The protein component of ribonuclease P from Deinococci poses an awkward chemical problem. The site combines nonpolar side chains and exposed strand backbone with many arginines and lysines, so a binder must displace water from some groups while leaving the charged ones solvated or paired.

Target sequence: MRRGRTGHAATVGVRWLPGREEGVRVGIVVSKKVGKAVLRNRVRRRLREALRALLSGPEWSRTAAELLVVAKPEAAQADYQQLARDLRGALKKGKLL

Starting minibinder, 63 residues: SPGDVEVTVVLISPPGAGITEGDKARFREMLRAMLIEKGKGIYSEAEVDLMMRNVVVEPRPNQ

Computed backbone of the complex, before any changes:
């Protein structure tokens, strides 16, 4: 039985697997469908910031995980708070939180 | 077209641990599996193949 989980929200989707080694490893995927390079870099930076906050916060309890975060085209129009809420929501739906 | 899909993968490694070539290979396989097996119409198979050719796995810069 596979334990990999996925979750989706309006601006992001996530998938995670248990890590084989200590540490949380995260990949962030931002396709050209999100926009031009400057906008893609902004979305990537904001998702990285939101992930750092979540991983260092009180809700995070795992010492090992491999996490993939995929920005949807809707991420282009989202502010930081929406991206952070959607990231948290997608992780909850995927039962990583 | 393949040129319309560009993927940047940024790994956030734990402090004190580097990103090995094995980590990069494993993360690439996870990405491919997610994009193909879940293939919810987000990406075509051709787009996934292009993404896998253009995936860059970089460790988090030291701060």
């Amino acid at each position: 039985m596979r334990r990999g989980r996925t979750g989706h929200a309006a601006t992001v989707g996530v998938r995670w697997l248990p890590g084989r080694e200590e540490g949380v490893r995260v990949g962030i995927v931002v396709s050209k469908k999100v926009g031009k390079a400057v906008l893609r870099n902004r979305v990537r930076r904001r998702l990285r910031e939101a992930l750092r906050a979540l991983l260092s916060g009180p809700e995070w309890s795992r010492t090992a995980a491999e996490l993939l975060v995929v920005a949807k085209p809707e991420a282009a129009q989202a502010d930081y708070q929406q991206l952070a809420r959607d990231l948290r929501g997608a992780l909850k739906k995927g039962k990583l939180l | 077209s393949p040129g319309d899909v560009e993927v940047t993968v940024v790994l956030i490694s734990p402090p004190g641990a580097g990103i090995t070539e094995g980590d990069k290979a494993r993360f690439r396989e996870m990405l491919r599996a997610m994009l193909i097996e879940k293939g919810k119409g987000i990406y075509s198979e051709a787009e996934v193949d292009l993404m896998m050719r253009n995936v860059v796995v970089e460790p988090r810069p030291n701060q």

Every structure and change in binding described here is computed, and none is measured experimentally. Each candidate is made from, and compared with, the template, meaning the best design up to that point. In the starting model, the binder meets the target with its first strand, its first helix and nearby loops.

## Candidate 1: L31F

L31F leaves predicted binding unchanged. On the binder's helix, Leu31 rests against target Leu68, and the larger phenylalanine also reaches target Val29 and Val70. This nonpolar patch appears to accept a ring without rewarding it, and the template keeps leucine.

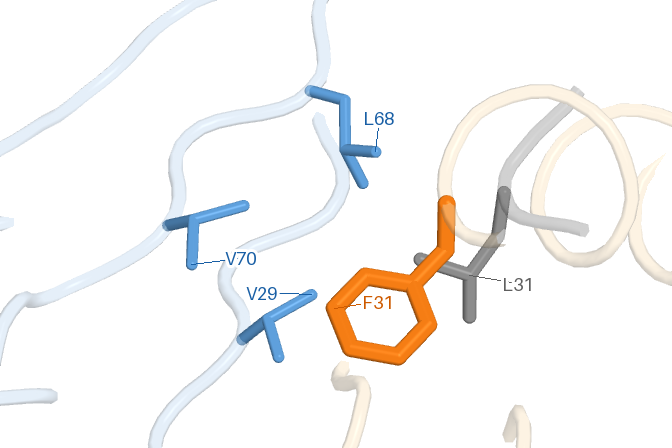
L31F is shown with the old side chain in gray, the new one in orange, and target Val29, Leu68 and Val70 in blue. Dashes in these pictures mark polar contacts in a single prediction; the description keeps to bonds found in a majority of the models.

## Candidate 2: D4A+M30I

D4A+M30I performs about as well as the template in silico. Binder loop position 4 only grazes the target as either residue. On the helix, Met30 contacts target Glu66, while isoleucine adds target Leu17 and Leu68. The added nonpolar contact brings the pair no net advantage, and neither mutation is kept.

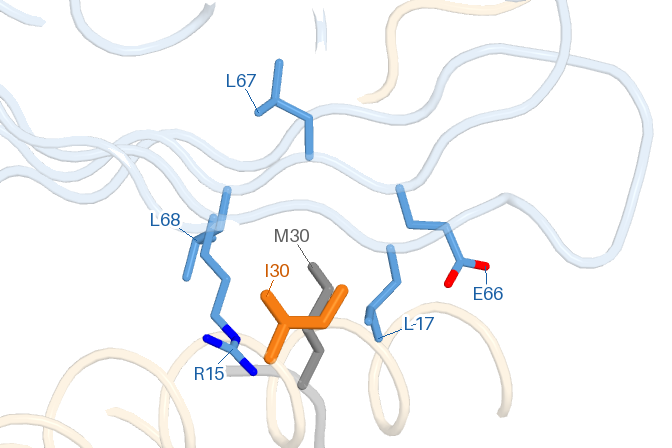
M30I is shown among target Arg15, Leu17, Glu66, Leu67 and Leu68.

## Candidate 3: P61A

With P61A, predicted binding is unchanged. Binder Pro61 lies in a loop against target Arg48, whereas alanine has no lasting partner. Either that contact matters little or new ones, such as binder Tyr43 with target Lys33, offset its loss. Proline stays.

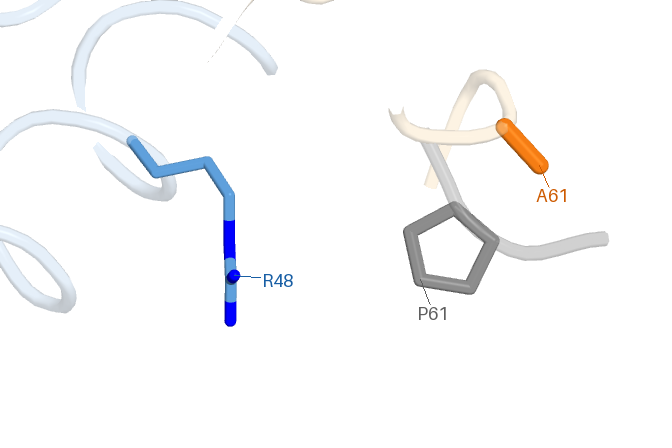
P61A is shown beside target Arg48.

## Candidate 4: L11F

L11F matches the template in silico. Leu11, on the binder's strand, skims target Val26, while phenylalanine leans on target Arg25. The binder shifts, bringing its Met30 against target Leu67 and Leu68 but taking its Val7 off target Val29. The trade seems even and is not adopted.

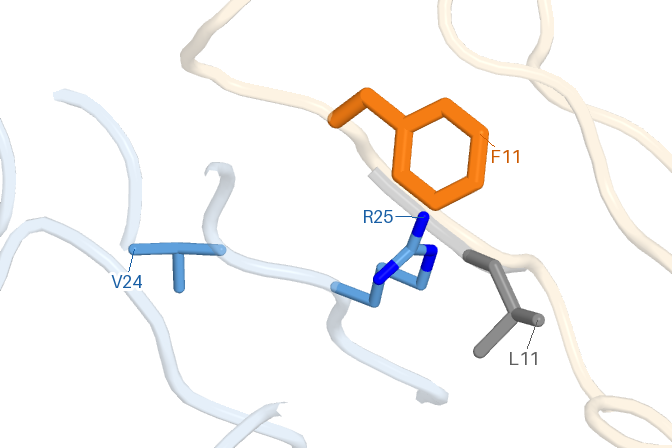
L11F appears with target Val24 and Arg25, with the old binder overlaid on the new pose.

## Candidate 5: G3D

G3D makes no appreciable difference to predicted binding. Binder Gly3 forms a backbone hydrogen bond to target Lys32, which is lost with aspartate, while binder Ser13 gains one with target Val24. Despite the basic surroundings, the loop's new carboxylate finds no stable partner, and glycine remains.

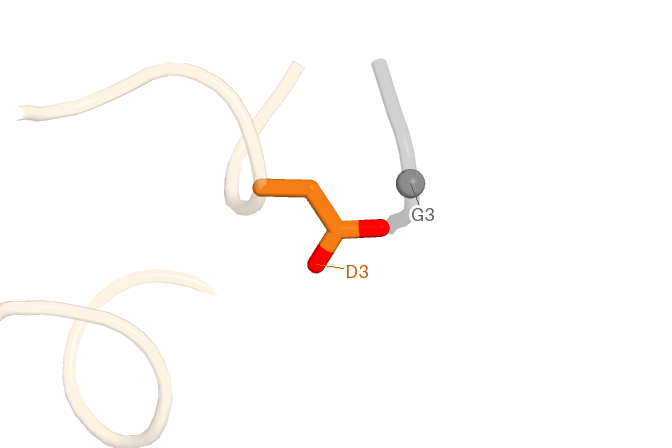
G3D appears with the old binder overlaid on the new pose and no target residue near enough to draw.

## Candidate 6: I12N

Predicted binding is unchanged by I12N. In this template, binder Ile12 only brushes target Val24, Arg25 and Val26, and asparagine is similarly detached. The pose moves, and binder Pro14 leaves target Gly23. A side chain so loosely engaged may have little to lose by turning polar. Isoleucine is retained.

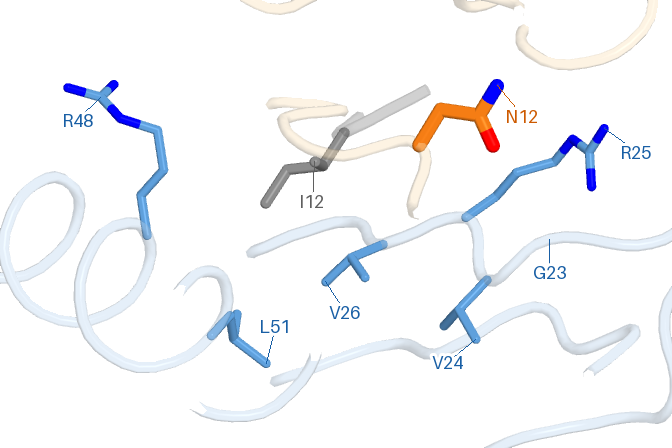
I12N is shown with target Gly23 through Val26, Arg48 and Leu51.

## Candidate 7: D4Q+L11H

D4Q+L11H comes out level with the template in silico. Binder position 4 goes from marginal contact to nothing persistent. Binder His11 settles against target Arg25, as phenylalanine does, replacing leucine's faint contact with target Val26. A ring here again shows no evident benefit, and the template stands.

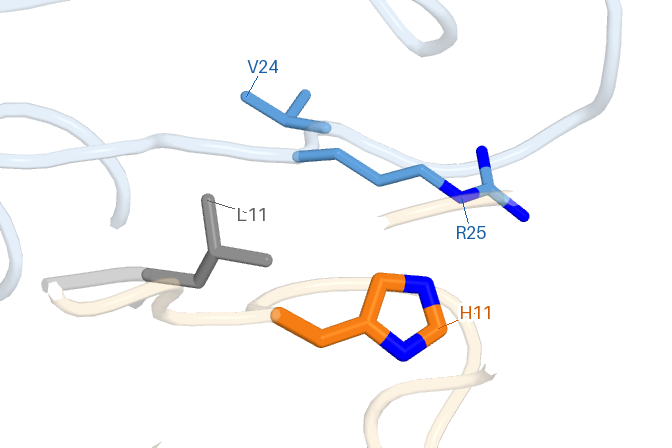
L11H appears near target Val24 and Arg25, with the old binder superimposed on the new pose.

## Candidate 8: I19Q

I19Q reduces predicted binding. Binder Ile19 sits in a loop without any consistent target contact, and the glutamine variant cannot be placed reliably, so contacts do not explain the loss. Isoleucine, which stays, may support the binder's own fold.

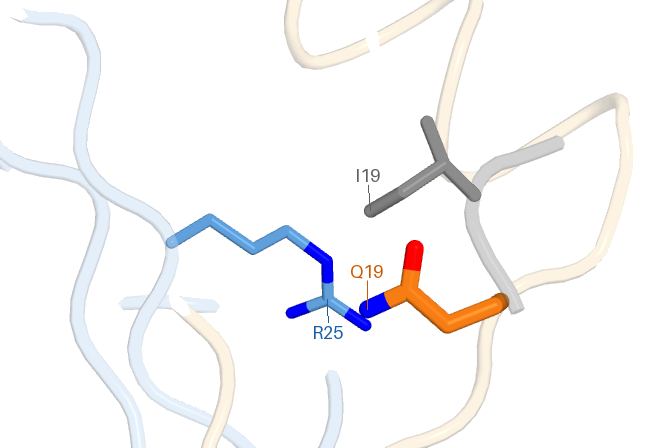
I19Q is shown with target Arg25.

## Candidate 9: E6H

E6H improves predicted binding and becomes the template. Binder Glu6, in the loop before the strand, forms a salt bridge with target Arg40; histidine gives this up and lies against target Lys32. Binder Thr8 leaves target Arg44, but binder Val9 now meets target Val29, and binder Val10 gains a backbone hydrogen bond with target Ile28. Closer pairing of the strands plausibly outweighs the salt bridge, since exposed charges are already well served by water.

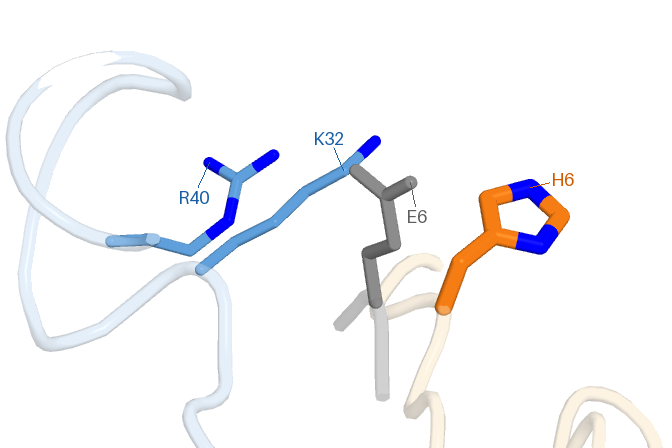
E6H is shown with target Lys32 and Arg40.

## Candidate 10: L11F+E37F

L11F+E37F underperforms the new template in silico and is set aside. No dependable pose emerges. In the template, binder Leu11 hardly engages the target, while Glu37 on the helix forms a salt bridge with target Arg15. Losing that charge pair is the likelier cause, as L11F alone is neutral on the starting design, but E37F is not tested separately.

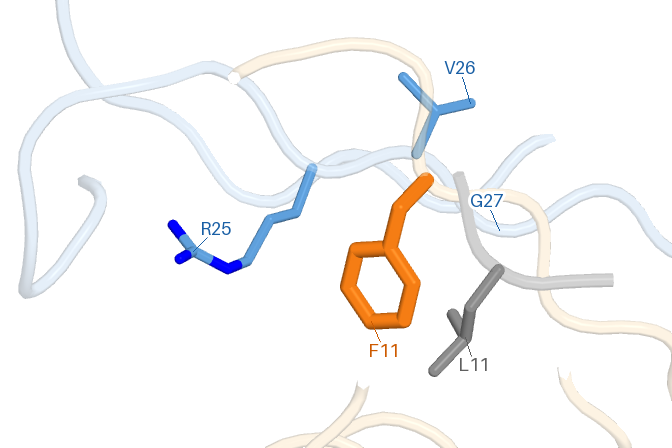
L11F appears with target Arg25, Val26 and Gly27, with the variant overlaid on the earlier design's pose.

## Candidate 11: P14D

Predicted binding drops with P14D. Binder Pro14, just past the strand, nestles against target Gly23, Val24 and Arg25, and aspartate holds none of them. Some contacts form elsewhere, but the backbone hydrogen bonds from binder Val10 and Ile12 to target Ile28 and Val26 disappear. Proline is kept; its rigid ring may hold the end of the strand in line.

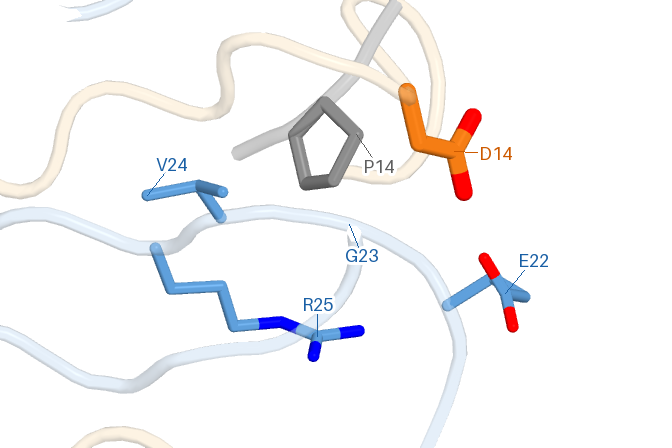
P14D is shown beside target Glu22, Gly23, Val24 and Arg25.

## Candidate 12: F27A

F27A lowers predicted binding and is not kept. From the binder's helix, Phe27 spans neighbouring target strands, covering Arg25 through Gly27 and Glu66 through Leu68. The alanine variant has no trustworthy modelled position. Glycine leaves room on a sheet's surface that a ring can fill, and a methyl group probably falls well short.

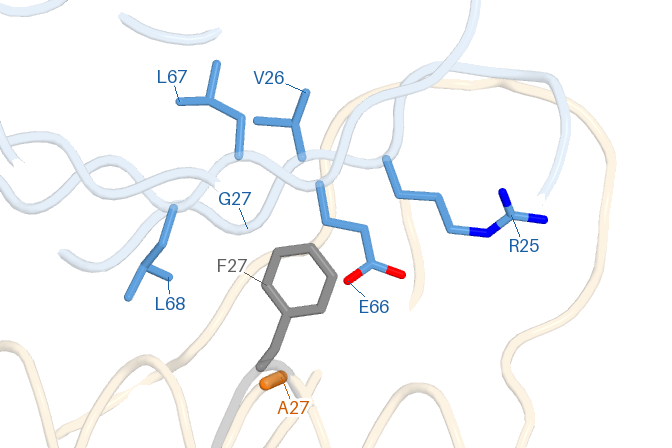
F27A appears with target Arg25 through Gly27 and Glu66 through Leu68, with the variant placed on the earlier design's pose.

## Candidate 13: I12Q

I12Q underperforms in silico, so isoleucine stays. In this template, binder Ile12 makes a backbone hydrogen bond with target Val26 and rests on target Arg48. Glutamine preserves both, leaving the loss unexplained by contacts. Isoleucine's preference for strands may count now that the position is engaged, which would also fit the neutral I12N result in the looser starting pose.

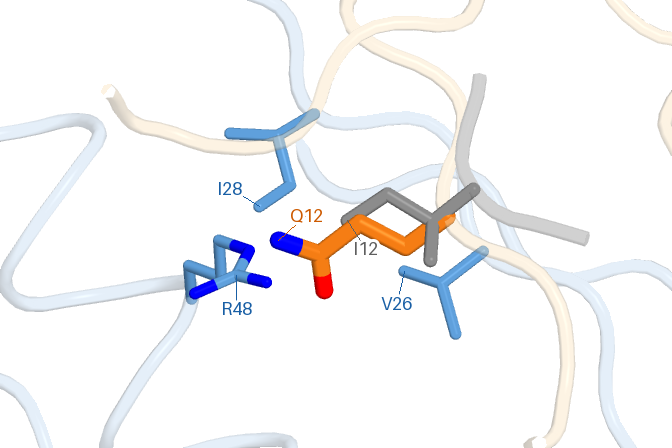
I12Q is shown with target Val26, Ile28 and Arg48.

## Candidate 14: F27R

With F27R, predicted binding is greatly reduced. The binder loses the ring that covers target Gly27 and Leu68, and its placement becomes uncertain. Although target Glu66 is nearby, arginine would probably have to bury its charge on a largely nonpolar patch beside target Arg25. Taken with F27A, this suggests a need for nonpolar bulk, and phenylalanine remains.

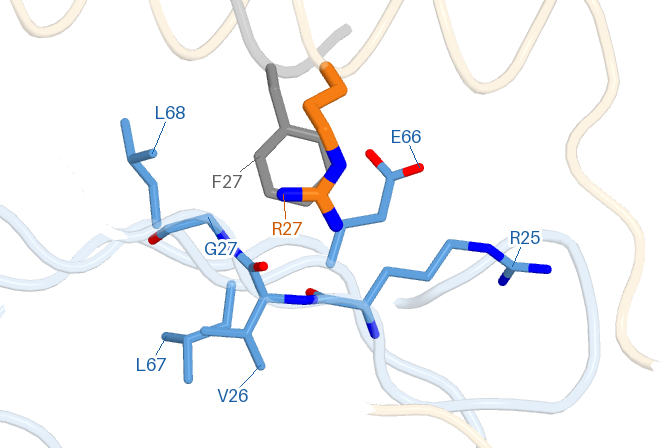
F27R is shown with target Arg25 through Gly27 and Glu66 through Leu68.

## Candidate 15: I12R

I12R weakens predicted binding and is dropped. Binder Arg12 gives up isoleucine's contact with target Arg48 and its backbone bond to target Val26, only skimming target Val24 and Arg25. Binder Val9 and Val10 also lose their links to target Val29 and Ile28. Repulsion from the target's arginines may help peel the strand away.

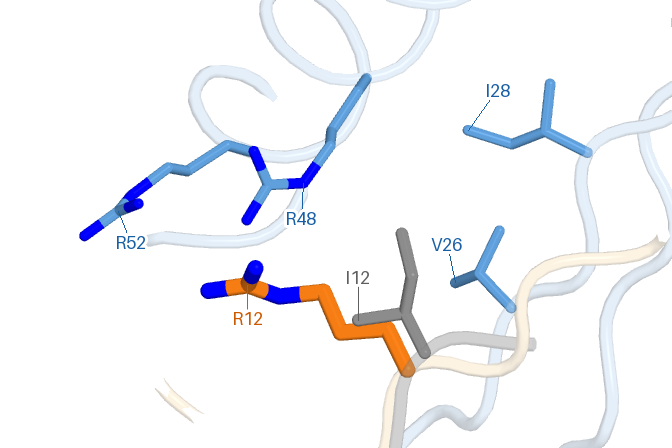
I12R is shown with target Val26, Ile28, Arg48 and Arg52.

## Candidate 16: V7A+M34Y

V7A+M34Y outperforms the template by a wide margin in silico, and both mutations are carried forward. On the binder's strand, Val7 contacts target Val29, whereas Ala7 sits against target Ser31, and neighbouring binder His6 gains a backbone hydrogen bond with target Lys32.

On the helix, Met34 touches target Gly13, Val14, Arg15 and Val70. Tyrosine releases Val14, keeps the rest and extends to target Thr6 and His8. The smaller residue may let the backbones approach while the larger covers more of the sheet, but their contributions cannot be separated.

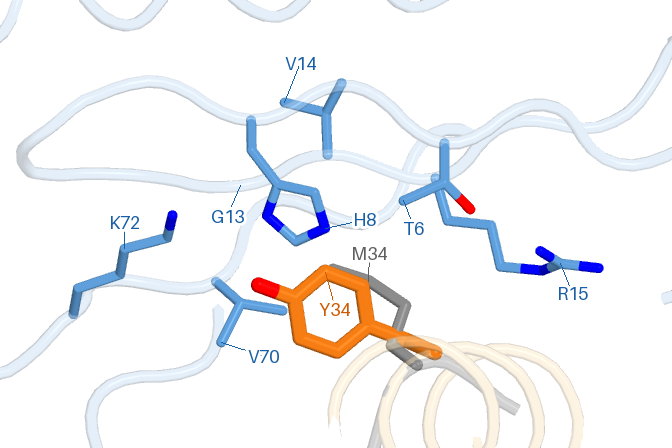
M34Y is shown among target Thr6, His8, Gly13, Val14, Arg15, Val70 and Lys72.

## Candidate 17: L11W+L31Y

Predicted binding is reduced by L11W+L31Y, and both leucines stay. Binder Trp11 reaches target Arg25 from a previously marginal position, and binder Tyr31 adds target Val70 to leucine's partners, target Val29 and Leu68. However, binder Pro14 loses target Gly23 and Val24, and binder Phe27 loses target Glu66. The added bulk may disturb the fit, or the tyrosine hydroxyl may suit the nonpolar patch poorly; either mutation could be responsible.

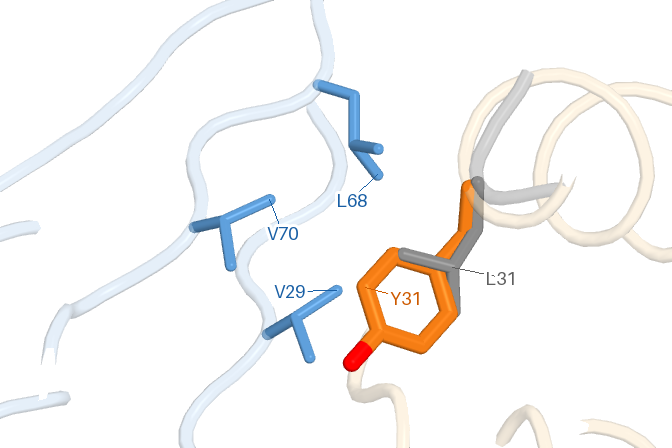
L31Y is shown against target Val29, Leu68 and Val70.

## Candidate 18: I12L+Y34F

I12L+Y34F falls far below the template in silico and is not adopted. The contacts offer little explanation. Binder Leu12 keeps the backbone bond to target Val26 and the contact with target Arg48, while binder Phe34 retains tyrosine's partners and adds target Leu68. Isoleucine's branching next to the backbone, tyrosine's hydroxyl or both may matter, though no hydrogen bond is assigned to that hydroxyl.

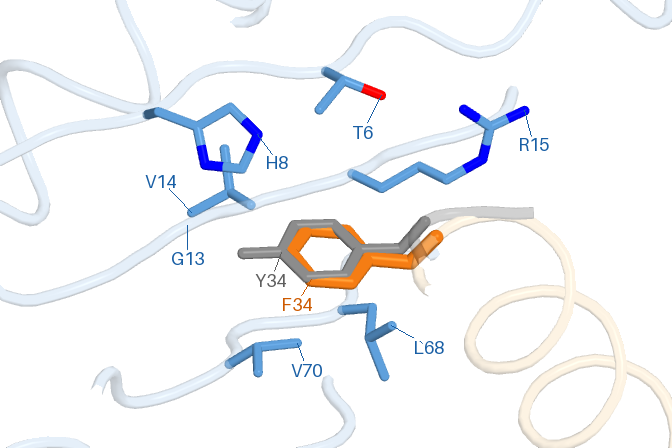
Y34F is shown among target Thr6, His8, Gly13, Arg15, Leu68 and Val70.

## Candidate 19: V5Y

V5Y greatly improves predicted binding and joins the template. In the binder's loop, Val5 only grazes target Lys33, whereas tyrosine lies against target Ser31. Binder Thr8 gains a backbone hydrogen bond with target Val30, although binder Phe27 slips off target Leu68. The ring plausibly steadies the loop and helps the strands pair along more of their length.

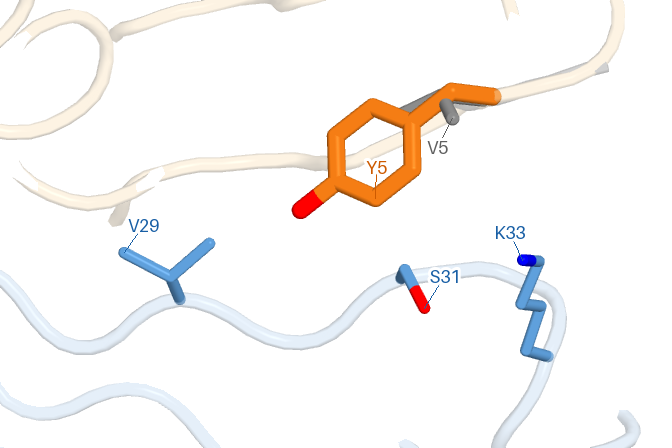
V5Y is shown with target Val29, Ser31 and Lys33.

## The resulting design

Candidate 19 is the best overall. It carries V5Y+E6H+V7A+M34Y, has a confidently modelled interface and far outperforms the starting design in silico.

Final sequence: SPGDYHATVVLISPPGAGITEGDKARFREMLRAYLIEKGKGIYSEAEVDLMMRNVVVEPRPNQ

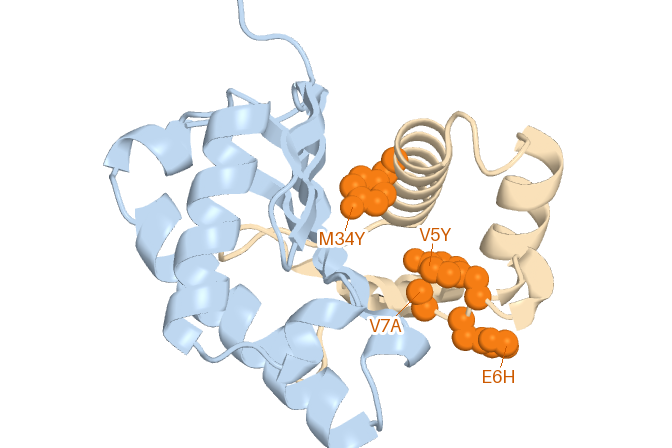
The whole final complex is shown with the target in pale blue, the binder in pale orange and the side chains that differ from the start as orange spheres.

## What this target wants

The predictions favor a binder strand paired with the target's own, with backbone hydrogen bonds from binder His6, Thr8, Val10 and Ile12 to target Lys32, Val30, Ile28 and Val26, respectively. Every improved candidate adds to this pairing. At one end, the preferred binder residues are aromatic Tyr5 and His6, followed by small Ala7. At the other, they are branched, nonpolar Ile12 and rigid Pro14.

On the binder's helix, the models favor a large nonpolar ring at position 27 over target Gly27, with Met30 and Leu31 around target Leu68. Binder Tyr34, whose benefit is seen only together with Ala7, reaches target Thr6 and His8. Around this core, binder Asp23, Arg26 and Glu37 form salt bridges with target Arg25, Glu66 and Arg15, respectively, though none is tested alone.

The predictions argue against alanine or arginine at binder position 27, glutamine or arginine at an engaged position 12, aspartate at 14 and glutamine at 19. They also disfavor the pairs L11F+E37F, L11W+L31Y and the seemingly conservative I12L+Y34F. Larger rings at 11 or 31 add contact without a predicted gain, and the mutations tried at 3, 4 and 61 show no benefit. Extra side-chain contact appears most useful where it also supports the pairing of the backbones.